A methionine, set among leucines and valines and bordered by polar side chains, marks the binding site on this bacterial HTH arsR-type domain-containing protein. Its partner here is an 89-residue helical minibinder. All structures are models, and every rise, fall or lack of change in binding is a computed estimate, not a measurement.

Target sequence: MTDKPLSADELVEALKALANPVRMQIVEWLRDQEGEFAEYEPIADRTEVGVCISHLKAKSGLAQSTVSSYMSTLERAGLVHSTRVGKWTHFKLDEERMKAVADAVSGR

Starting binder: MSDDDDDDAEKFLRRFLERVKKAKSLEEALEIAAGLVALYFAFQKEASKAKKSKDWLSKEEAKRVKRNAKAFAKILEEIVEELEKRLKK

A model of the two together, with the target as the first chain:
Amino acid sequence: MTDKPLSADELVEALKALANPVRMQIVEWLRDQEGEFAEYEPIADRTEVGVCISHLKAKSGLAQSTVSSYMSTLERAGLVHSTRVGKWTHFKLDEERMKAVADAVSGR
Amino acid sequence: MSDDDDDDAEKFLRRFLERVKKAKSLEEALEIAAGLVALYFAFQKEASKAKKSKDWLSKEEAKRVKRNAKAFAKILEEIVEELEKRLKK
């Protein structure tokens, strides 16, 4: 665990990744995976690897290339981590990075 | 003007962009931008709690919440563009 604040570059990348209403929505869904994805049968343990990209596509209604692009943007900013399970990529929220963004806001 | 809640919300949010443009340091600009994000997450949390109650959120209020989220993201994107310019200097 790190208590260090994000660098200016890291904070700007996080803000840029969040500057899209659908990417923000995806992040909010991932903050409550159990509630938001209850209707989808998990392919792997979501507490370990997060949500399958196929479920993100289904829930968002986005084209596959758009989902992939958005998740790549979030991953480059460090807000999510990807894990491949079989042929399916899963994405899990980086809770420490999200806390660091929130802490940079309030100084809290 | 006051009849258009989306217009009022955009004007309020645009003040953050103006403050970023007037900020005298990158650190000040980042604090303003991060404050906007915190405000948005607080707003989203309140809307999510209201939706889970299921008794009261009208279709019109749901549309307003979505439009405010779009306005928020648009202004944040403009702020990020300003921050990126400062990072290149």

That methionine, target Met24, meets binder Tyr40 and Phe72, from the binder's second and third helices respectively. All changes are to the binder. Each mutant is built on and compared with the reference, the best design so far.

With p.Ala38Leu, computed binding goes up. In helix 2, alanine reaches only target Val105, whereas leucine also reaches Ala102, probably covering more of this nonpolar patch. Binder Leu87 also gains contact with target Ala8. This mutant becomes the reference.

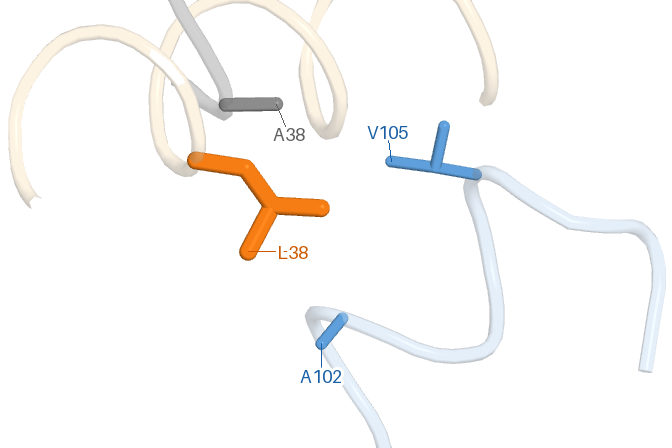
The p.Ala38Leu change beside target Ala102 and Val105, with the old side chain gray, the new one orange and target residues blue. Each close-up shows one of several predicted models, with close polar atoms joined by dashes; a bond that most other predictions lack is treated as absent in the text.

Pairing p.Ala73Ser with p.Glu77Asp sends computed binding sharply down. In helix 3 of the reference, Ala73 rests against target Asn20 and Pro21, while Glu77 grazes Ala19. A hydroxyl may be unwelcome in that close fit, but the mutant cannot be placed reliably and neither change is isolated.

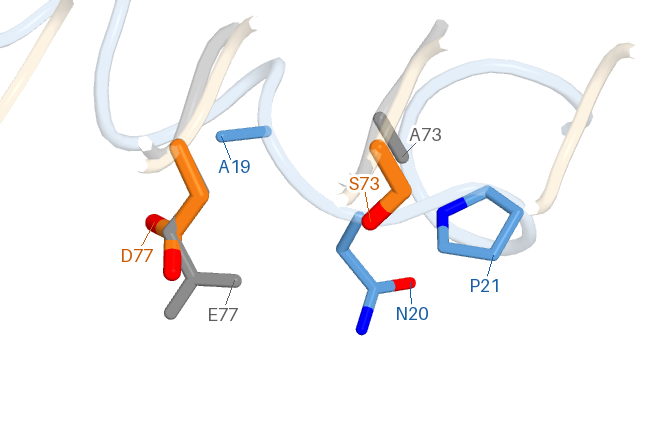
The p.Ala73Ser and p.Glu77Asp changes, overlaid on the reference pose, near target Ala19, Asn20 and Pro21.

For p.Phe72Met, computed binding goes far down. Phe72 lies against target Met24, and no dependable complex emerges without it. A flexible chain apparently cannot replace the ring's broad, rigid face.

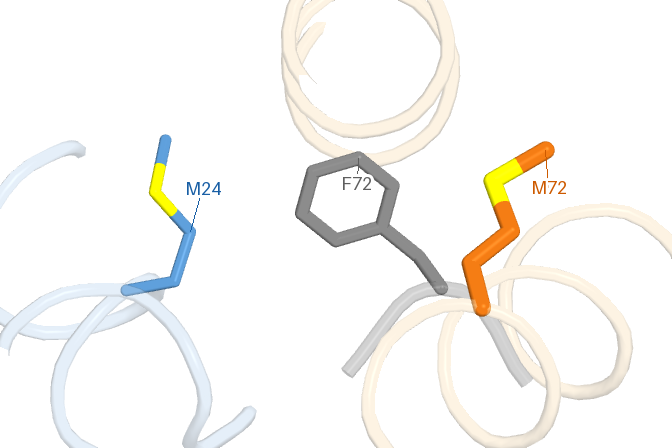
The p.Phe72Met change beside target Met24.

The mutant carrying p.Leu30Lys and p.Phe41Leu shows a large drop in computed binding. Its placement is uncertain. In the reference, Leu30 contacts target Ala8 and Leu11, and Phe41 spans Leu18, Met24, Val27 and Met98. Putting a charge into the first of these nonpolar patches is a plausible cause, although both changes act together.

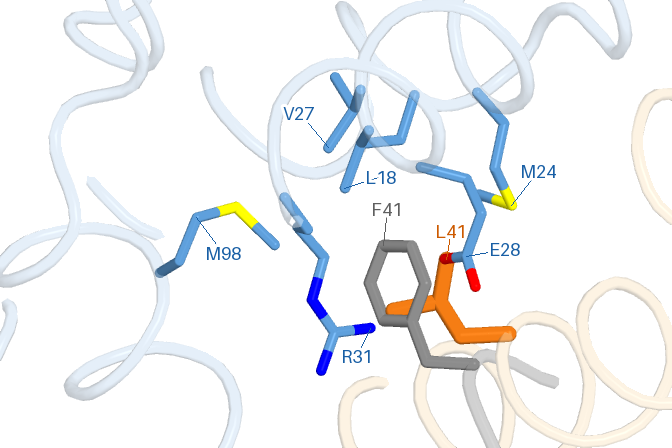
The p.Phe41Leu change among target Leu18, Met24, Val27, Glu28 and Met98.

On its own, p.Tyr40Leu takes computed binding steeply down. Tyrosine leans on target Met24, while the leucine mutant has no reliable binding geometry. Leucine's branched shape may fit poorly here, despite being nonpolar.

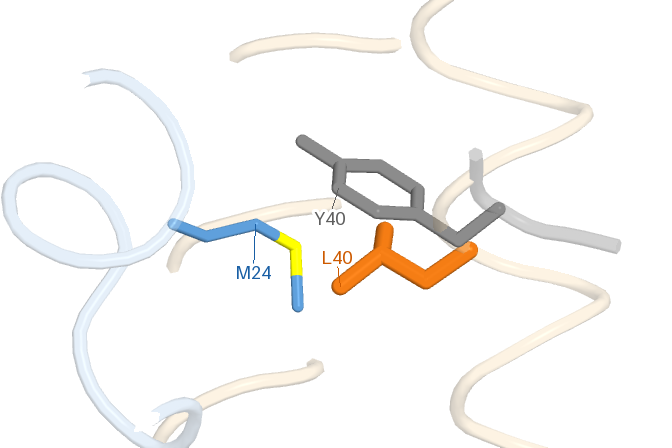
The p.Tyr40Leu change beside target Met24.

When p.Gln44Arg accompanies p.Phe72Tyr, computed binding goes down markedly. Gln44 adjoins target Glu28, so arginine might seem complementary, while tyrosine adds a hydroxyl to the ring beside Met24. The modelled complex is too uncertain to show which change is responsible.

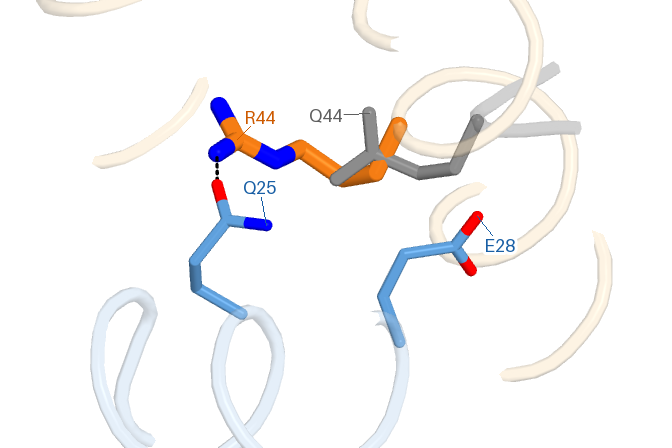
The p.Gln44Arg change near target Gln25 and Glu28.

Combining p.Arg15Gln, p.Glu31Gln and p.Ala69Met moves computed binding up. Position 15, in helix 1, makes no lasting target contact either way. Gln31 sheds a charge and still skims target Ala104, Val105 and Gly107, now also Ser106. Met69 settles against target Pro21, which alanine only brushes, and this added nonpolar contact may contribute. Although binder Val37 loses target Leu15, all three changes enter the reference.

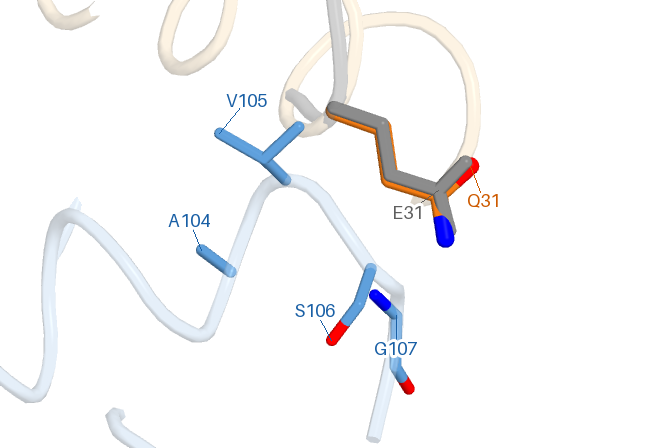
The p.Glu31Gln change near target Ala104, Val105, Ser106 and Gly107.

With p.Gly35Glu, p.Phe72Leu and p.Leu87Lys, computed binding falls a long way. No trustworthy pose results. The mutant removes the ring from target Met24 and introduces charges beside two target valines, Val105 near Gly35 and Val12 against Leu87. Any of these could be costly.

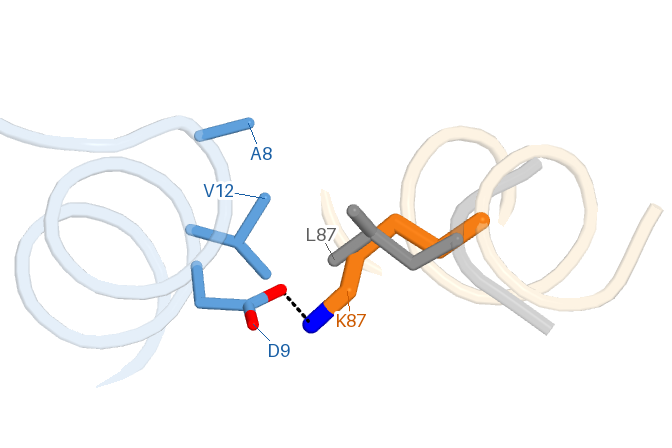
The p.Leu87Lys change near target Ala8, Asp9 and Val12.

The single change p.Leu30Phe drives computed binding far down. Leucine fits against target Ala8 and Leu11, but the phenylalanine mutant finds no settled position. Together with the lysine mutant, this suggests that the spot selects for shape as well as nonpolar character.

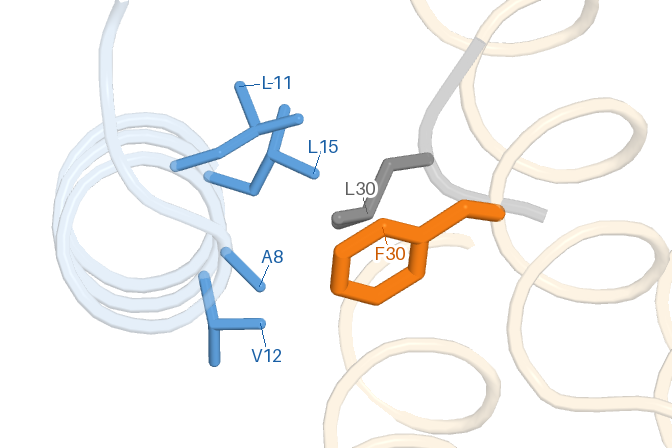
The p.Leu30Phe change among target Ala8, Leu11, Val12 and Leu15.

After p.Gln44Val and p.Lys52Arg, computed binding goes up. Both lie in helix 2. Valine preserves the contact with target Glu28. Lys52 has no persistent partner in the reference, whereas arginine forms salt bridges with target Asp32 and Glu36, perhaps because its broad charged tip can serve both acids. Binder Val37 regains target Leu15, and Phe41 picks up Met24. The pair is retained.

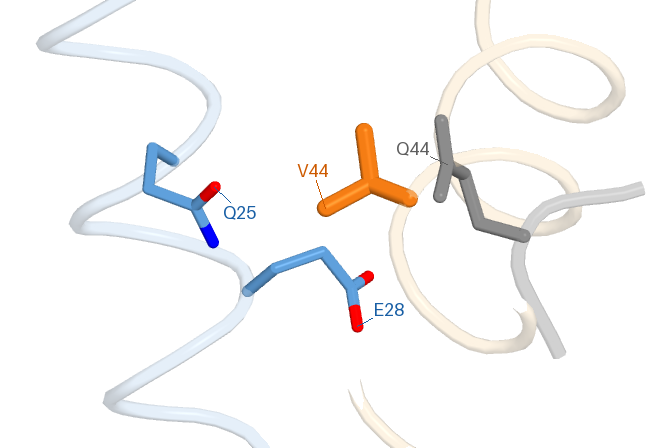
The p.Gln44Val change near target Gln25 and Glu28.

Introducing p.Ala34Tyr, p.Tyr40Trp and p.Ala73Tyr brings computed binding sharply down. Tyr34 trades target Ala104 for Leu11, Leu15 and Val101, keeps Val105, and hydrogen-bonds to the backbone of Leu11 and Leu15. Tyr73 adds target Ala19 and Met24 to its neighbours. However, Trp40 loses Met24, and binder Val37, Arg52 and Met69 lose target Leu15, Asp32 and Gln25 respectively. The bulky rings probably gain local contacts at the expense of the overall fit.

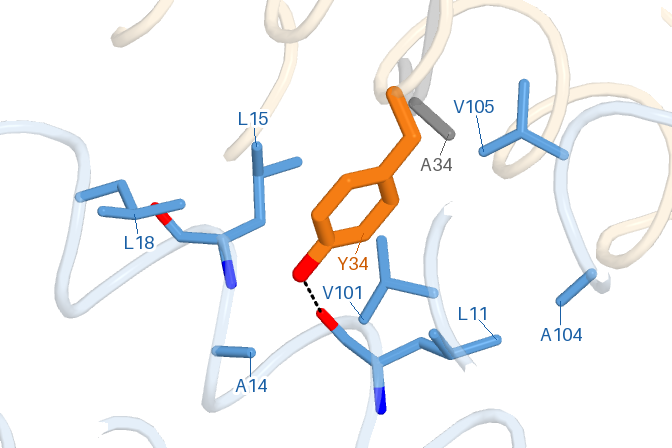
The p.Ala34Tyr change among target Leu11, Leu15, Val101, Ala104 and Val105.

For p.Ala33Leu with p.Ala73Gly, computed binding again goes far down. The mutant's position is unresolved. Leucine may crowd the spot where Ala33 just reaches target Leu15, while glycine removes the methyl group facing Asn20 and Pro21.

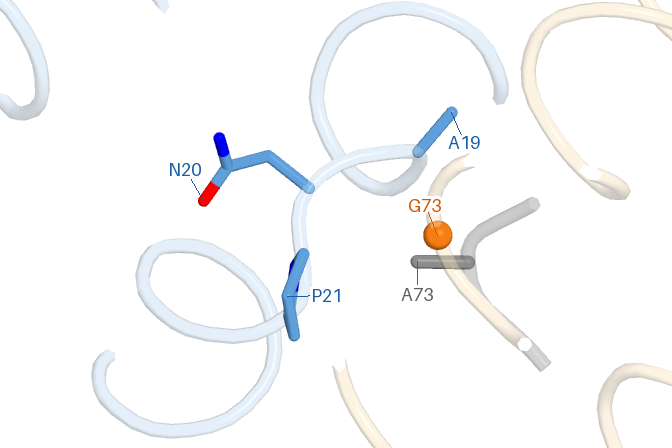
The p.Ala73Gly change near target Ala19, Asn20 and Pro21.

With p.Ala33Gly alone, computed binding rises. Like alanine, glycine only skims target Leu15. Binder Gln31 now sits firmly against target Val105, while Met69 loses Gln25. Removing the methyl group may let helix 2 settle differently, though the contacts offer no clear explanation. The change is kept.

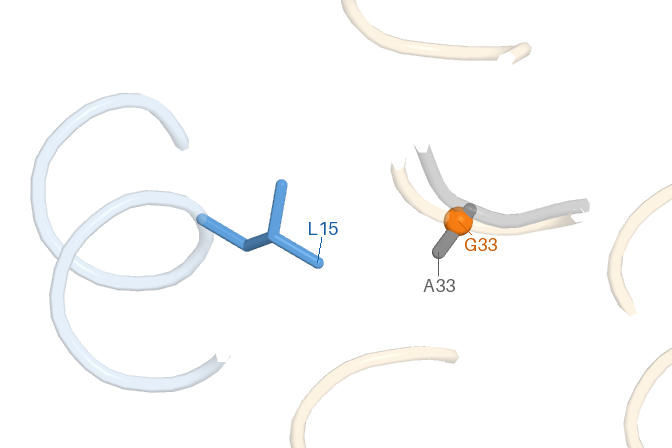
The p.Ala33Gly change beside target Leu15.

Together, p.Lys45Arg and p.Ser48Asn take computed binding up. Arg45, like lysine, makes only marginal contact with target Glu28. Ser48 grazes target Gln25 and Glu36, whereas the longer asparagine hydrogen-bonds to Gln25. That bond is a plausible contributor, though not tested separately, and both changes are carried forward.

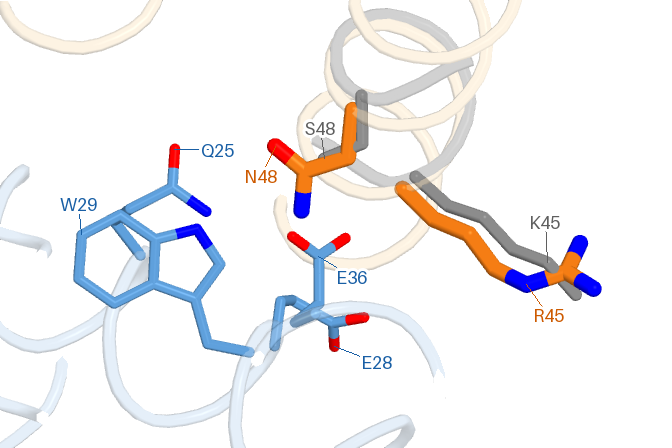
The p.Ser48Asn and p.Lys45Arg changes near target Gln25, Glu28, Trp29 and Glu36.

The combination of p.Ala34Gly, p.Gly35Lys and p.Glu77Ile sends computed binding steeply down. Gly34 gives up alanine's close fit with target Ala104 and Val105. Lys35 and Ile77 remain at the fringes of target Val105 and Ala19, like their predecessors. Binder Ala73 loses target Asn20, and Leu76 loses Leu15 and Leu18, suggesting that helix 3 loosens too.

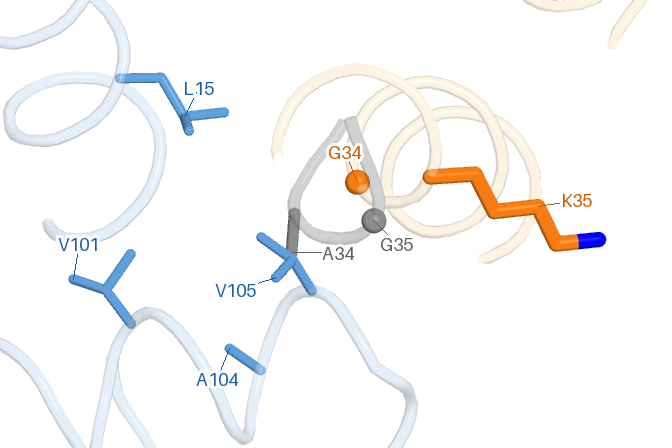
The p.Ala34Gly and p.Gly35Lys changes near target Leu15, Val101, Ala104 and Val105.

With p.Met1Ser, p.Tyr40Ala and p.Phe41Leu, computed binding goes up. The first residue stays clear of the target, and Ala40 still touches target Met24. Leu41 keeps target Met24 and Glu28 but gives up Leu18, Val27 and Met98. Binder Arg45 now lies against target Glu28 and Arg31, while Leu76 and Leu87 lose target Leu15 and Asp9 respectively. Shrinking both neighbouring rings may reseat helix 2 in a way that leucine at position 40 alone does not. All three changes are kept, and leucine's tolerance at 41 casts further suspicion on the earlier p.Leu30Lys.

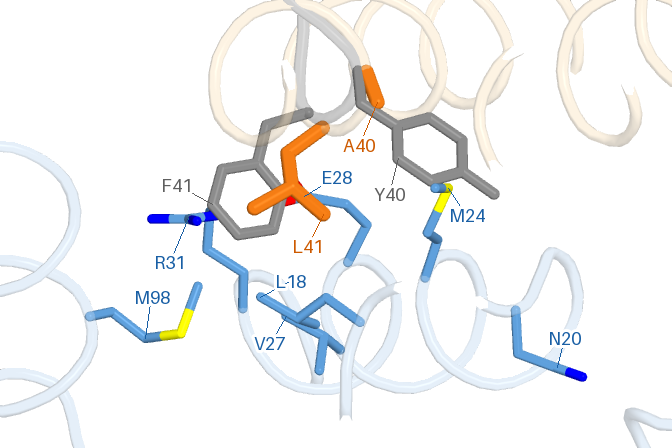
The p.Phe41Leu and p.Tyr40Ala changes near target Leu18, Met24, Val27, Glu28 and Met98.

For p.Gly35Val and p.Leu76Val, computed binding goes down heavily. The model gives no credible arrangement. The shorter Val76 may fail to reach target Leu18 and Ala19 as leucine does, and Val35 may crowd target Val105. Both valines also favor helices less than leucine does.

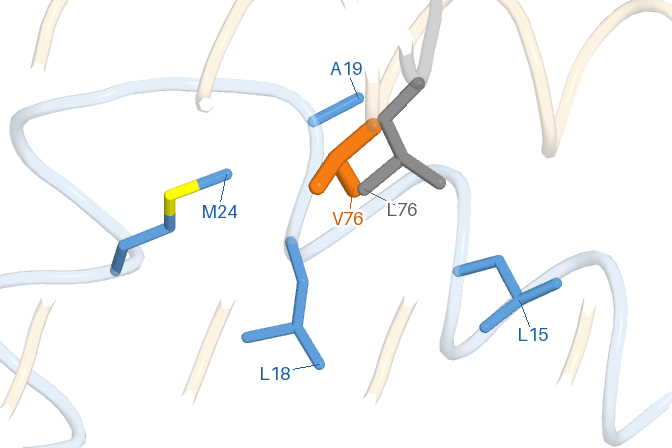
The p.Leu76Val change, overlaid on the reference pose, near target Leu15, Leu18, Ala19 and Met24.

The best design is therefore the reference completed by p.Met1Ser, p.Tyr40Ala and p.Phe41Leu. Its computed binding is far above that of the starting binder, and its interface is confidently predicted.

Final binder: SSDDDDDDAEKFLRQFLERVKKAKSLEEALQIGAGLVLLALAFVREANKAKRSKDWLSKEEAKRVKRNMKAFAKILEEIVEELEKRLKK

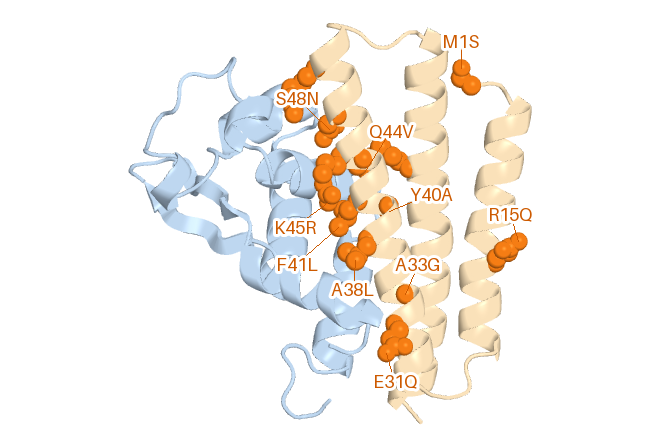
The final complex, with the target pale blue, the binder pale orange and side chains differing from the start as orange spheres.

The predictions favor two helices presenting closely fitted nonpolar side chains. On binder helix 2, Leu30 meets target Ala8 and Leu11, Val37 meets Leu15, and Ala34 and Leu38 cover the patch around Val105. On helix 3, binder Met69 and Ala73 lie against target Pro21, while Leu76, Val80, Leu83 and Leu87 follow the target surface from Ala19 to Val12. Target Met24 is best served by the ring of binder Phe72, alongside the Ala40 and Leu41 pair.

At the polar edge, the predictions favor matched partners: binder Asn48 for target Gln25, Arg45 for Glu28, Arg52 for Asp32 and Glu36, and Glu84 for Lys16. They favor glycine at binder positions 33 and 35 and alanine at 34 and 73, although the evidence at 34, 35 and 73 comes only from combined changes. They argue against replacing Leu30 or Phe72, placing leucine at 40 beside Phe41, putting charges against nonpolar patches, and forcing large rings into positions where alanine fits.